# Reading a minibinder interface, swap by swap

The target is a chalcone isomerase domain-containing protein from Gammaproteobacteria, and the sequence used here may be just one domain of it. Its site combines two short strands and the loop between them with a second loop and part of a helix.

Target sequence: MIYKVSFLLIALMSVKQTFAEELTTAPLYKQYDSWSYDHYRVITNNTRTLWFVDYYAISHRQNAQGDNALILTFIPDKLTQQKVRTATIEALEGSNLGINIHDPSIQKLANSLSVSLVKGDVIAIIYNGKSMQVQHNSDVIYQARSTSQQSMALSNIWLGESPVDDLL

Starting minibinder, 63 residues: SKGLEKIKEYYKSLKSEKDRELFEKAYKRFQKFIEKKGLSPEEIEELMKIFLKKIKKILEFFN

The two are predicted to dock like this:
């Protein structure tokens, strides 16, 4: 009871704590059916590294319409929610020239993607022409229009003009 | 070299076998990277210092 009111007050006083409150909104996406990507043909498989250390395997796939899917399989034993959030914001900022990382839509994306990860966890980022869906181990954690700025910014991390790695 | 000695010192300090395995793989890749570049001894020494600084941060990130 009191904690719900305290969360709202903290959100008004602190941007970081407001974003932490948004990370607890994962139930908003439980109503969405997880999409299959079996019909997306593999274009390229690679491994992203952080200075010679393996980070995740990545599979870039496309369906018949040319829509992309990016399937990440994580290699580290554990990554905390906060480490994932920080890494996501840094990747968005580094791959999207002039992006306003404080924009509410960018923050909502980063907060929704900020899940703790263990070795073998899969993050699937799937575009279908109308919408973009992100899954963590087949659970939907984010969905938006494919043409939204945050959906386009996300794909730029790997497929844009300044990707985080020379993988694709 | 001084960079190499510090790298060996750090490797010996690693307590986890997983961390040692990650370090070994990364260092082997780093060695192959510098071999292909035709670098001067001074450039190699600077890259060894950078490698050590970054690998410490990355192993911490993964823990």
């Amino acid at each position: 009871m009191i904690y719900k009111v305290s969360f709202l007050l903290i959100a008004l006083m602190s941007v970081k704590q407001t974003f932490a409150e948004e990370l607890t909104t994962a139930p908003l996406y439980k109503q969405y059916d997880s999409w299959s990507y079996d019909h997306y043909r593999v274009i390229t498989n690679n491994t992203r590294t952080l200075w010679f250390v393996d980070y995740y395997a990545i599979s870039h796939r496309q369906n018949a319409q040319g829509d992309n899917a990016l399937i990440l399989t994580f290699i580290p034993d554990k990554l905390t929610q906060q480490k994932v959030r920080t890494a996501t914001i840094e990747a968005l900022e580094g791959s999207n020239l002039g992006i306003n990382i404080h924009d509410p839509s960018i923050q909502k994306l980063a907060n929704s993607l900020s899940v703790s990860l263990v070795k073998g966890d899969v993050i699937a980022i799937i575009y279908n022409g109308k919408s973009m869906q992100v899954q963590h181990n087949s659970d939907v954690i984010y969905q938006a229009r494919s043409t939204s700025q945050q959906s386009m910014a996300l794909s730029n991390i790997w497929l844009g003009e300044s990707p985080v790695d020379d993988l694709l | 070299s001084k960079g190499l000695e510090k790298i060996k010192e750090y490797y010996k300090s690693l307590k986890s076998e997983k961390d040692r395995e990650l370090f070994e793989k990364a260092y082997k890749r780093f060695q192959k990277f510098i071999e292909k570049k035709g670098l001067s001894p001074e450039e190699i020494e600077e890259l060894m210092k950078i490698f050590l600084k970054k690998i410490k941060k990355i192993l911490e990130f993964f823990n």

All the structures and binding effects below are computed by a model, with none measured at the bench. Each mutant is made from the running best, initially the starting design, and compared with it. Swaps are always in the binder.

## The third helix and its neighbors

Q: Phe61, near the end of the binder's third helix, packs against the target's Leu50, Tyr55, Leu79, Lys83 and Ala87. What does Phe61Lys do?

A: Predicted binding is greatly reduced, and the model finds no reliable pose. A charged, flexible chain is probably a poor substitute for a ring in this largely greasy pocket.

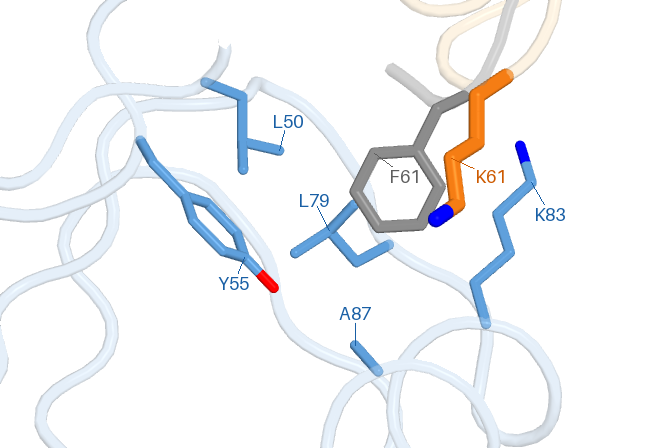
Phe61Lys overlaid on the earlier pose near target Leu50, Tyr55 and Leu79, with the old side chain gray, the new one orange and target residues blue. Here and below, any dashes link polar atoms that lie close in one sampled model; a bond that most other predictions lack is treated as absent in the text.

Q: In the binder's second helix, Lys18 forms a salt bridge with target Asp77, and Phe30 rests on target Phe52. What about Lys18Arg with Phe30Ile?

A: Predicted binding is essentially unchanged, so neither swap is kept. Arg18 gives up the salt bridge but hydrogen-bonds to the backbone of target Ile75, while sitting near a like charge, target Lys119. Ile30 touches target Trp51 as well as Phe52. Gains and losses may cancel.

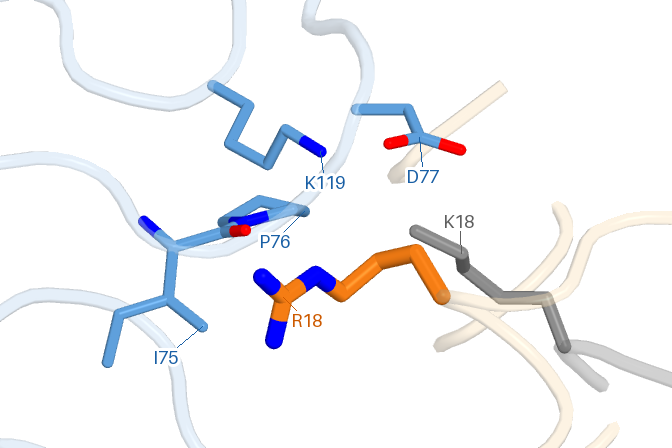
Lys18Arg with target Ile75, Pro76, Asp77 and Lys119.

Q: The binder's Ile58 nestles against target Leu50, Trp51 and Val53. How does Ile58Leu fare?

A: It is predicted to bind worse. Leucine reaches the same residues, but the binder's Phe61 loses touch with target Leu50. Moving the side chain's branch point may disturb the packing next door.

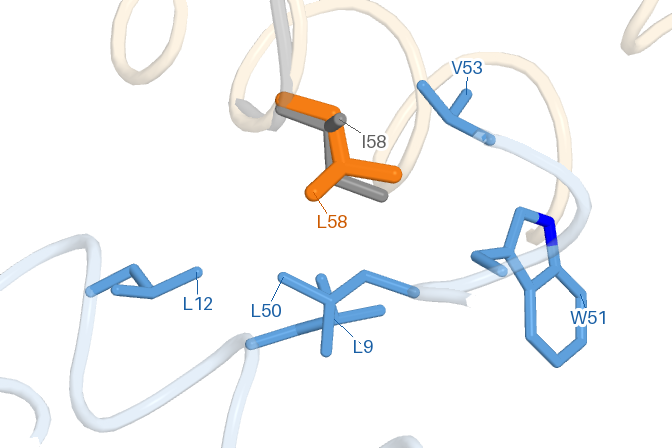
Ile58Leu near target Leu50, Trp51 and Val53, with the old binder overlaid on the new pose.

Q: What if Ile58Lys, at that same spot, joins Phe30Leu, which replaces a ring lying on target Phe52?

A: The predicted loss is large, with no trustworthy pose. Placing a charge among hydrophobic residues at position 58 is the likelier cause, though Leu30 may contribute.

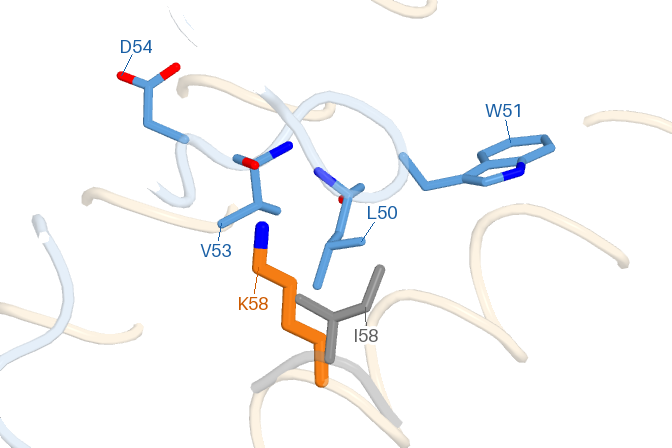
Ile58Lys overlaid on the earlier pose beside target Leu50, Trp51 and Val53.

Q: The binder's Ile50 leans on target Trp51, and its last residue, Asn63, makes a backbone hydrogen bond to target Lys83. What comes of Ile50Met with Asn63Ser?

A: Predicted binding is improved, and this mutant becomes the running best. Met50 and Ser63 keep the same partners, so the contacts don't explain the gain. Flexible methionine might settle better on the tryptophan, but neither swap is tested alone.

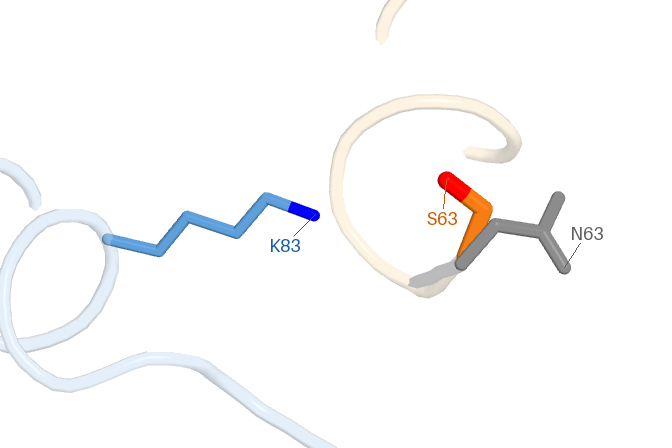
Asn63Ser beside target Lys83.

## Around the target's Phe52 and Tyr55

Q: Ala26 and Arg29 in the binder's second helix both touch target Phe52. Arg29 also hydrogen-bonds to that residue's backbone and forms a salt bridge with target Asp54. What happens with Ala26Ser and Arg29Tyr?

A: The mutant is predicted to bind far worse, and its placement is uncertain. Tyrosine cannot supply arginine's charge, and serine makes a nonpolar contact more polar. Either could be costly.

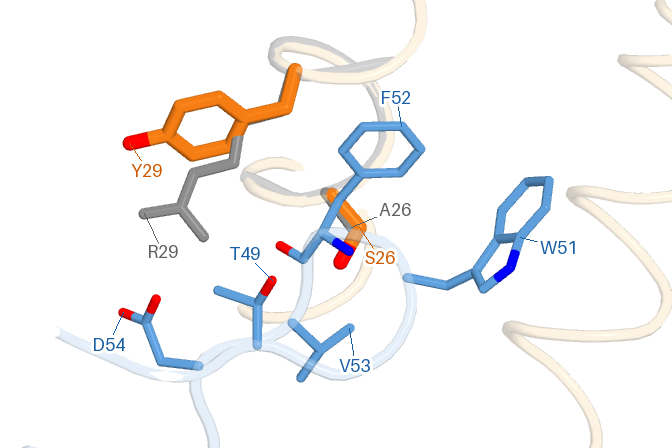
Arg29Tyr and Ala26Ser overlaid on the earlier pose near target Phe52 and Asp54.

Q: Next to the binder's Phe61 in its pocket, Phe62 packs on target Val53, Tyr55, Pro76 and Leu79. How do Phe61Leu and Phe62Tyr do together?

A: The result is a predicted loss. Tyr62 retains the packing and adds a hydrogen bond to the backbone of target Asp54. Leu61 still touches target Leu79 and Lys83, but loses Leu50, Tyr55, Ala87 and the backbone bond to Lys83. An underfilled pocket plausibly outweighs the new bond.

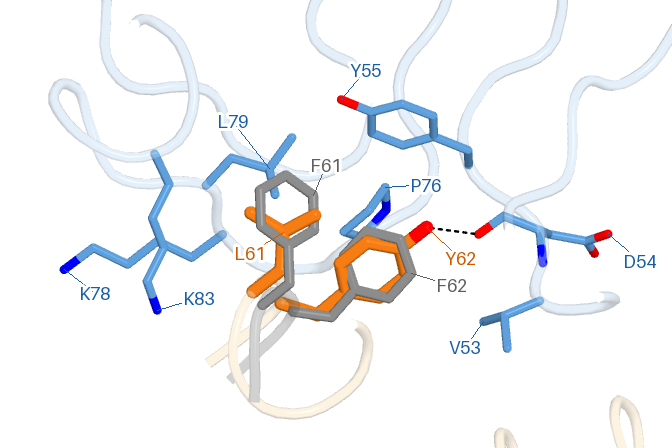
Phe62Tyr and Phe61Leu with target Asp54, Tyr55, Leu79 and Lys83.

Q: Ala26Leu enlarges the side chain facing target Phe52, and Phe61His changes the ring between target Leu50 and Leu79. What is the effect?

A: Predicted binding falls sharply, and no convincing pose emerges. Histidine may be too polar for the pocket, leucine may crowd the target, or both.

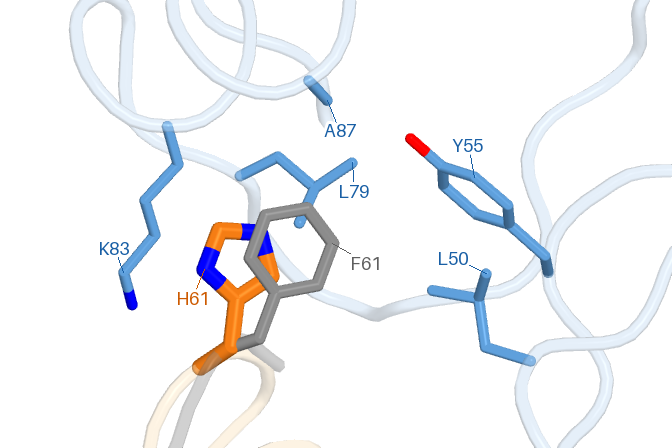
Phe61His overlaid on the earlier pose among target Leu50, Tyr55 and Leu79.

Q: Pro41, in the binder's third helix, has no lasting contact with the target. What does Pro41Ala do?

A: Predicted binding stays about level, and the swap is not carried forward. Alanine makes no steady contact either, which probably explains the indifference.

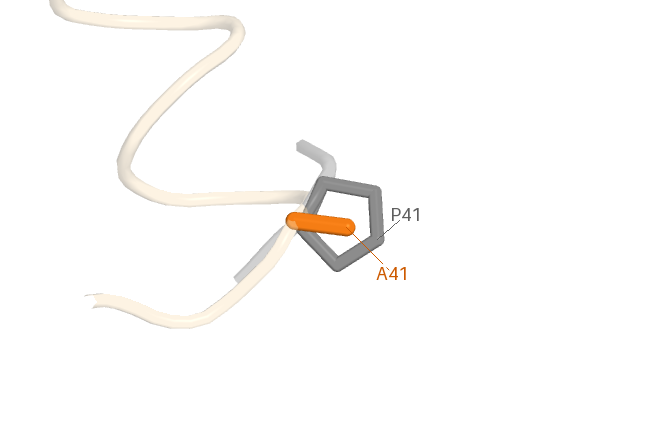
Pro41Ala, with no target residue close enough to be drawn.

Q: What about Ala26Leu, facing target Phe52, with Ser63Glu, at the residue whose backbone bonds to target Lys83?

A: This gives a large predicted loss and no dependable pose. A backbone bond should tolerate various side chains, so suspicion falls on the bulk of Leu26, though it is not isolated.

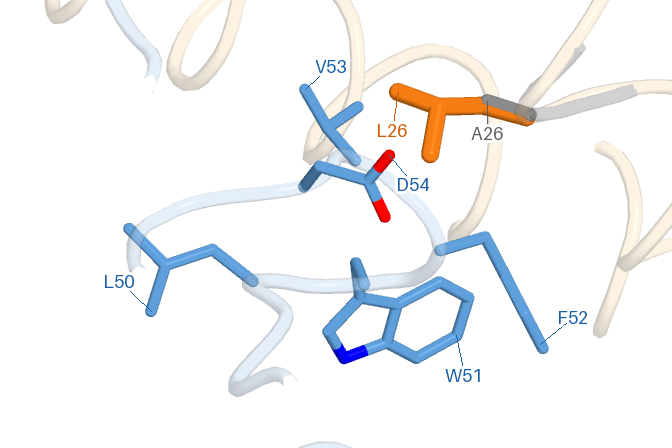
Ala26Leu overlaid on the earlier pose near target Trp51, Phe52 and Val53.

Q: The binder's Phe62 lies against target Val53, Tyr55, Pro76 and Leu79. How does Phe62His fare alone?

A: Predicted binding is much reduced, and the model cannot place the binder with confidence. A ring alone is evidently not enough: histidine is probably too small and polar for this patch.

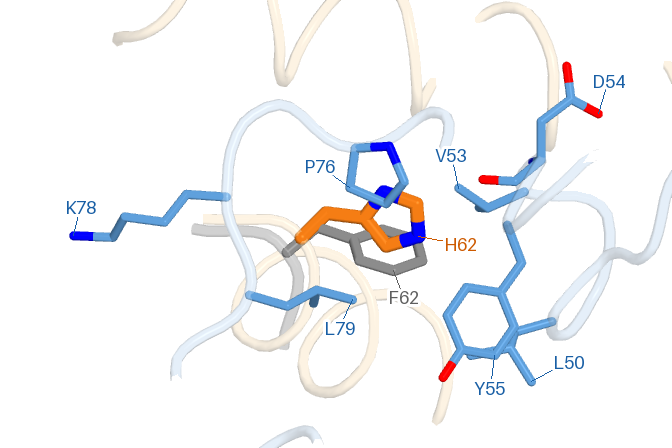
Phe62His overlaid on the earlier pose with target Val53, Tyr55, Pro76 and Leu79.

Q: Phe62Lys changes that same residue, while Leu22Met alters a second-helix residue that only grazes target Val53. What follows?

A: The mutant is predicted to bind much worse, with no settled pose. Given the histidine result, losing the hydrophobic ring at position 62 could account for this without any help from Met22.

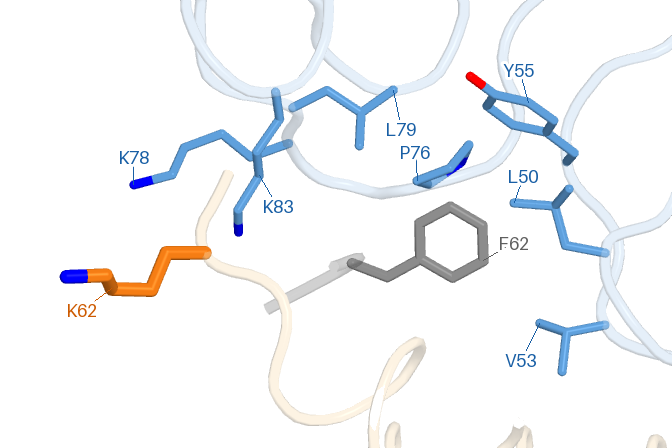
Phe62Lys overlaid on the earlier pose with target Val53, Tyr55, Pro76 and Leu79.

## The loop carrying the target's Trp51 and Phe52

Q: Phe33 in the binder's second helix touches target Phe52, while Leu47 in the third has no steady partner on the target. What do Phe33Trp and Leu47Trp do?

A: Predicted binding is improved, and both swaps enter the running best. Trp33 stays on target Phe52, and Trp47 now reaches target Trp51. The broad rings probably enclose this aromatic loop more fully, though the credit cannot be divided between them.

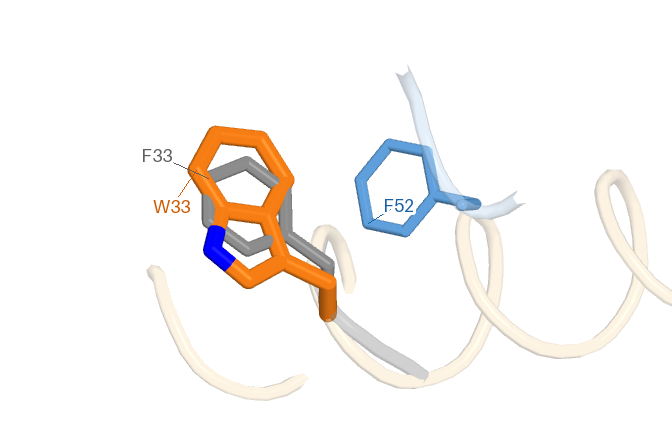
Phe33Trp beside target Phe52, with the old binder overlaid on the new pose.

Q: Ala26Phe sets another ring opposite target Phe52, and Lys57Ile changes a third-helix residue with no regular target contact. How does this pair do?

A: A large predicted loss follows, and the pose is unreliable. As with leucine, there may be too little room at position 26, although Ile57 cannot be cleared.

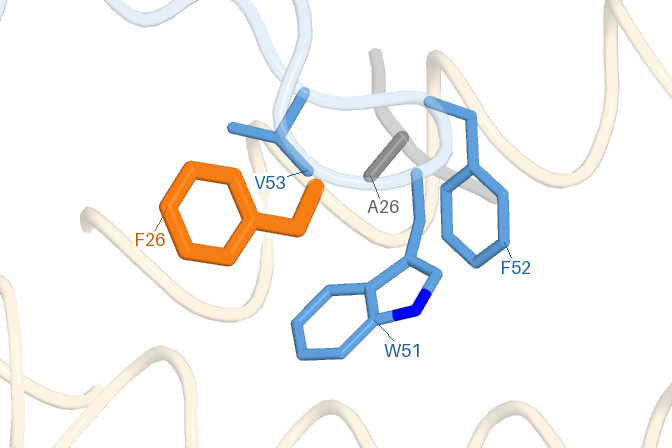
Ala26Phe near target Trp51, Phe52 and Val53.

Q: The binder's Arg29 packs on target Phe52, bonds to its backbone and pairs with target Asp54. What does Arg29His do by itself?

A: Predicted binding drops steeply. His29 still touches target Phe52, but the hydrogen bond and salt bridge are gone. The binder's Phe51 also loses target Phe52, while its Phe62 picks up target Leu50. Arginine's long reach and charged tip appear to hold the loop in position.

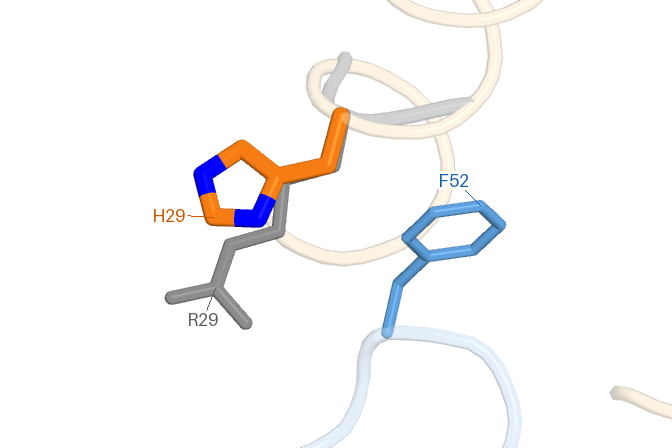
Arg29His beside target Phe52, with the old binder overlaid on the new pose.

Q: Arg29Tyr replaces that partner of target Phe52 and Asp54, and Ser63Asp puts an acid at the residue bonded to target Lys83. What is the result?

A: It is predicted to bind far worse. Asp63 keeps the backbone bond, but Tyr29 only packs on target Phe52, and the binder's Phe51 again slips off that ring. The resemblance to the histidine mutant points to the missing arginine.

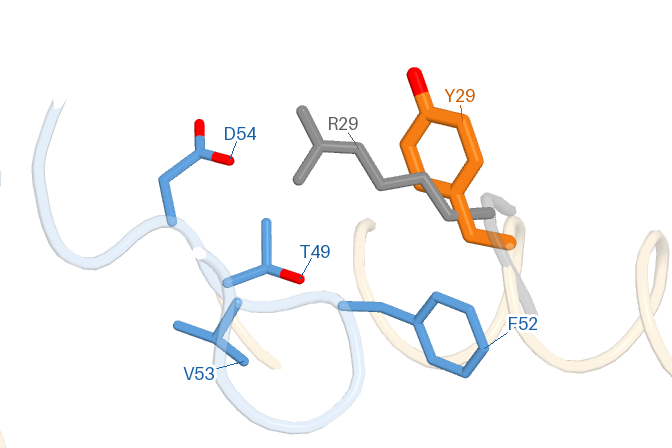
Arg29Tyr with target Thr49, Phe52, Val53 and Asp54.

Q: Ala26Pro and Arg29Gln both change residues resting on target Phe52, the latter also paired with target Asp54. How do they fare?

A: Predicted binding is heavily reduced. Pro26 touches target Phe52 and Val53, but Gln29, though polar, makes neither the hydrogen bond nor the salt bridge. Proline may also strain the helix.

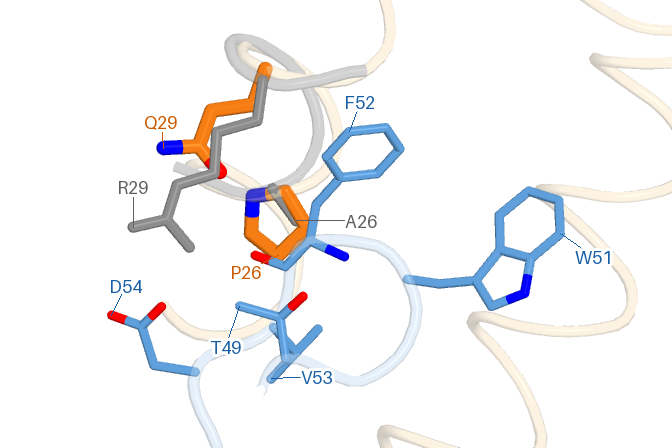
Ala26Pro and Arg29Gln with target Phe52, Val53 and Asp54.

Q: Like Arg29, the binder's second-helix Lys25 forms a salt bridge with target Asp54. What happens when Lys25Arg accompanies Arg29Phe?

A: The predicted loss is again large. Arg25 maintains its salt bridge, while Phe29 merely packs on target Phe52. An arginine one helical turn away apparently cannot do the job of Arg29.

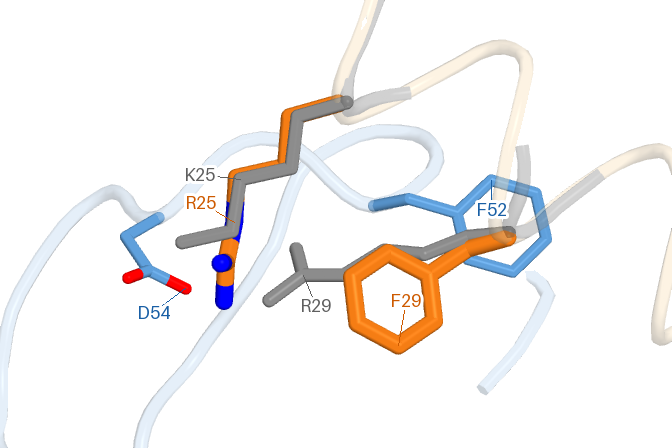
Arg29Phe and Lys25Arg near target Phe52 and Asp54, with the old binder overlaid on the new pose.

Q: Lys54, in the binder's third helix, lies against target Trp51. What does Lys54Asn do?

A: It brings a predicted gain and becomes the running best. Asn54 touches the same tryptophan, so the contacts offer no clear explanation. A shorter, neutral side chain may simply sit more comfortably beside the ring.

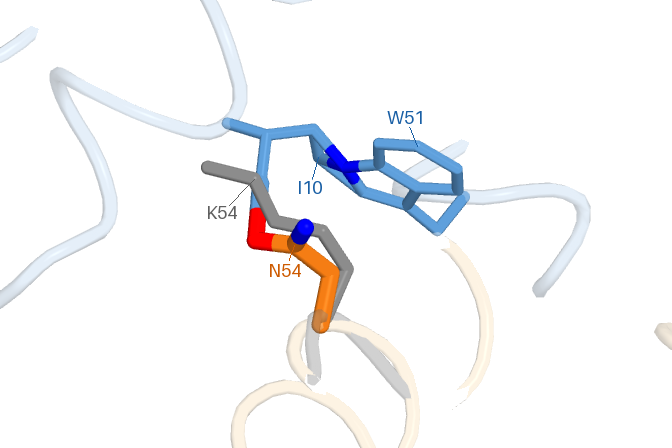
Lys54Asn with target Ile10 and Trp51, with the old binder overlaid on the new pose.

## What this target wants

The overall best carries Phe33Trp, Leu47Trp, Ile50Met, Lys54Asn and Asn63Ser. It is predicted to bind far better than the starting design, and its modelled interface is confident.

Final sequence: SKGLEKIKEYYKSLKSEKDRELFEKAYKRFQKWIEKKGLSPEEIEEWMKMFLKNIKKILEFFS

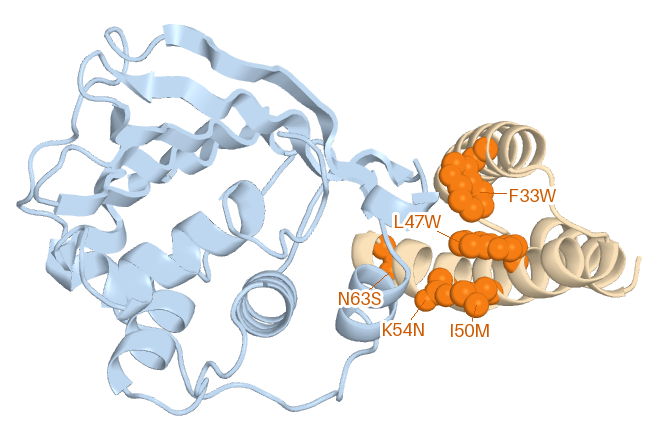
The whole final complex, with the target pale blue, the binder pale orange and side chains that differ from the start as orange spheres.

The predictions favor a binder that wraps the target's Trp51 and Phe52 in mostly hydrophobic side chains. The binder's Ala26, Phe30, Trp33 and Phe51 meet target Phe52, while its Trp47, Met50, Phe51 and Asn54 meet target Trp51. Of the swaps that help here, only the change to a small, neutral residue at position 54 is shown to do so alone.

At the binder's tail, the predictions favor Ile58, Phe61 and Phe62 against the greasy surface formed by target Leu50, Val53, Tyr55, Pro76 and Leu79. Shape seems to matter along with hydrophobicity, since even Ile58Leu brings a predicted loss.

The key polar feature is the binder's Arg29, which reaches both target Asp54 and the backbone of target Phe52. Binder Lys25 and Lys18 add salt bridges to target Asp54 and Asp77, and backbone bonds tie the tail to target Lys83.

The predictions argue against replacing Arg29, putting lysine at binder positions 58, 61 or 62, or using histidine at 61 or 62. They also favor leaving Ala26 in place, though every swap there comes paired with another.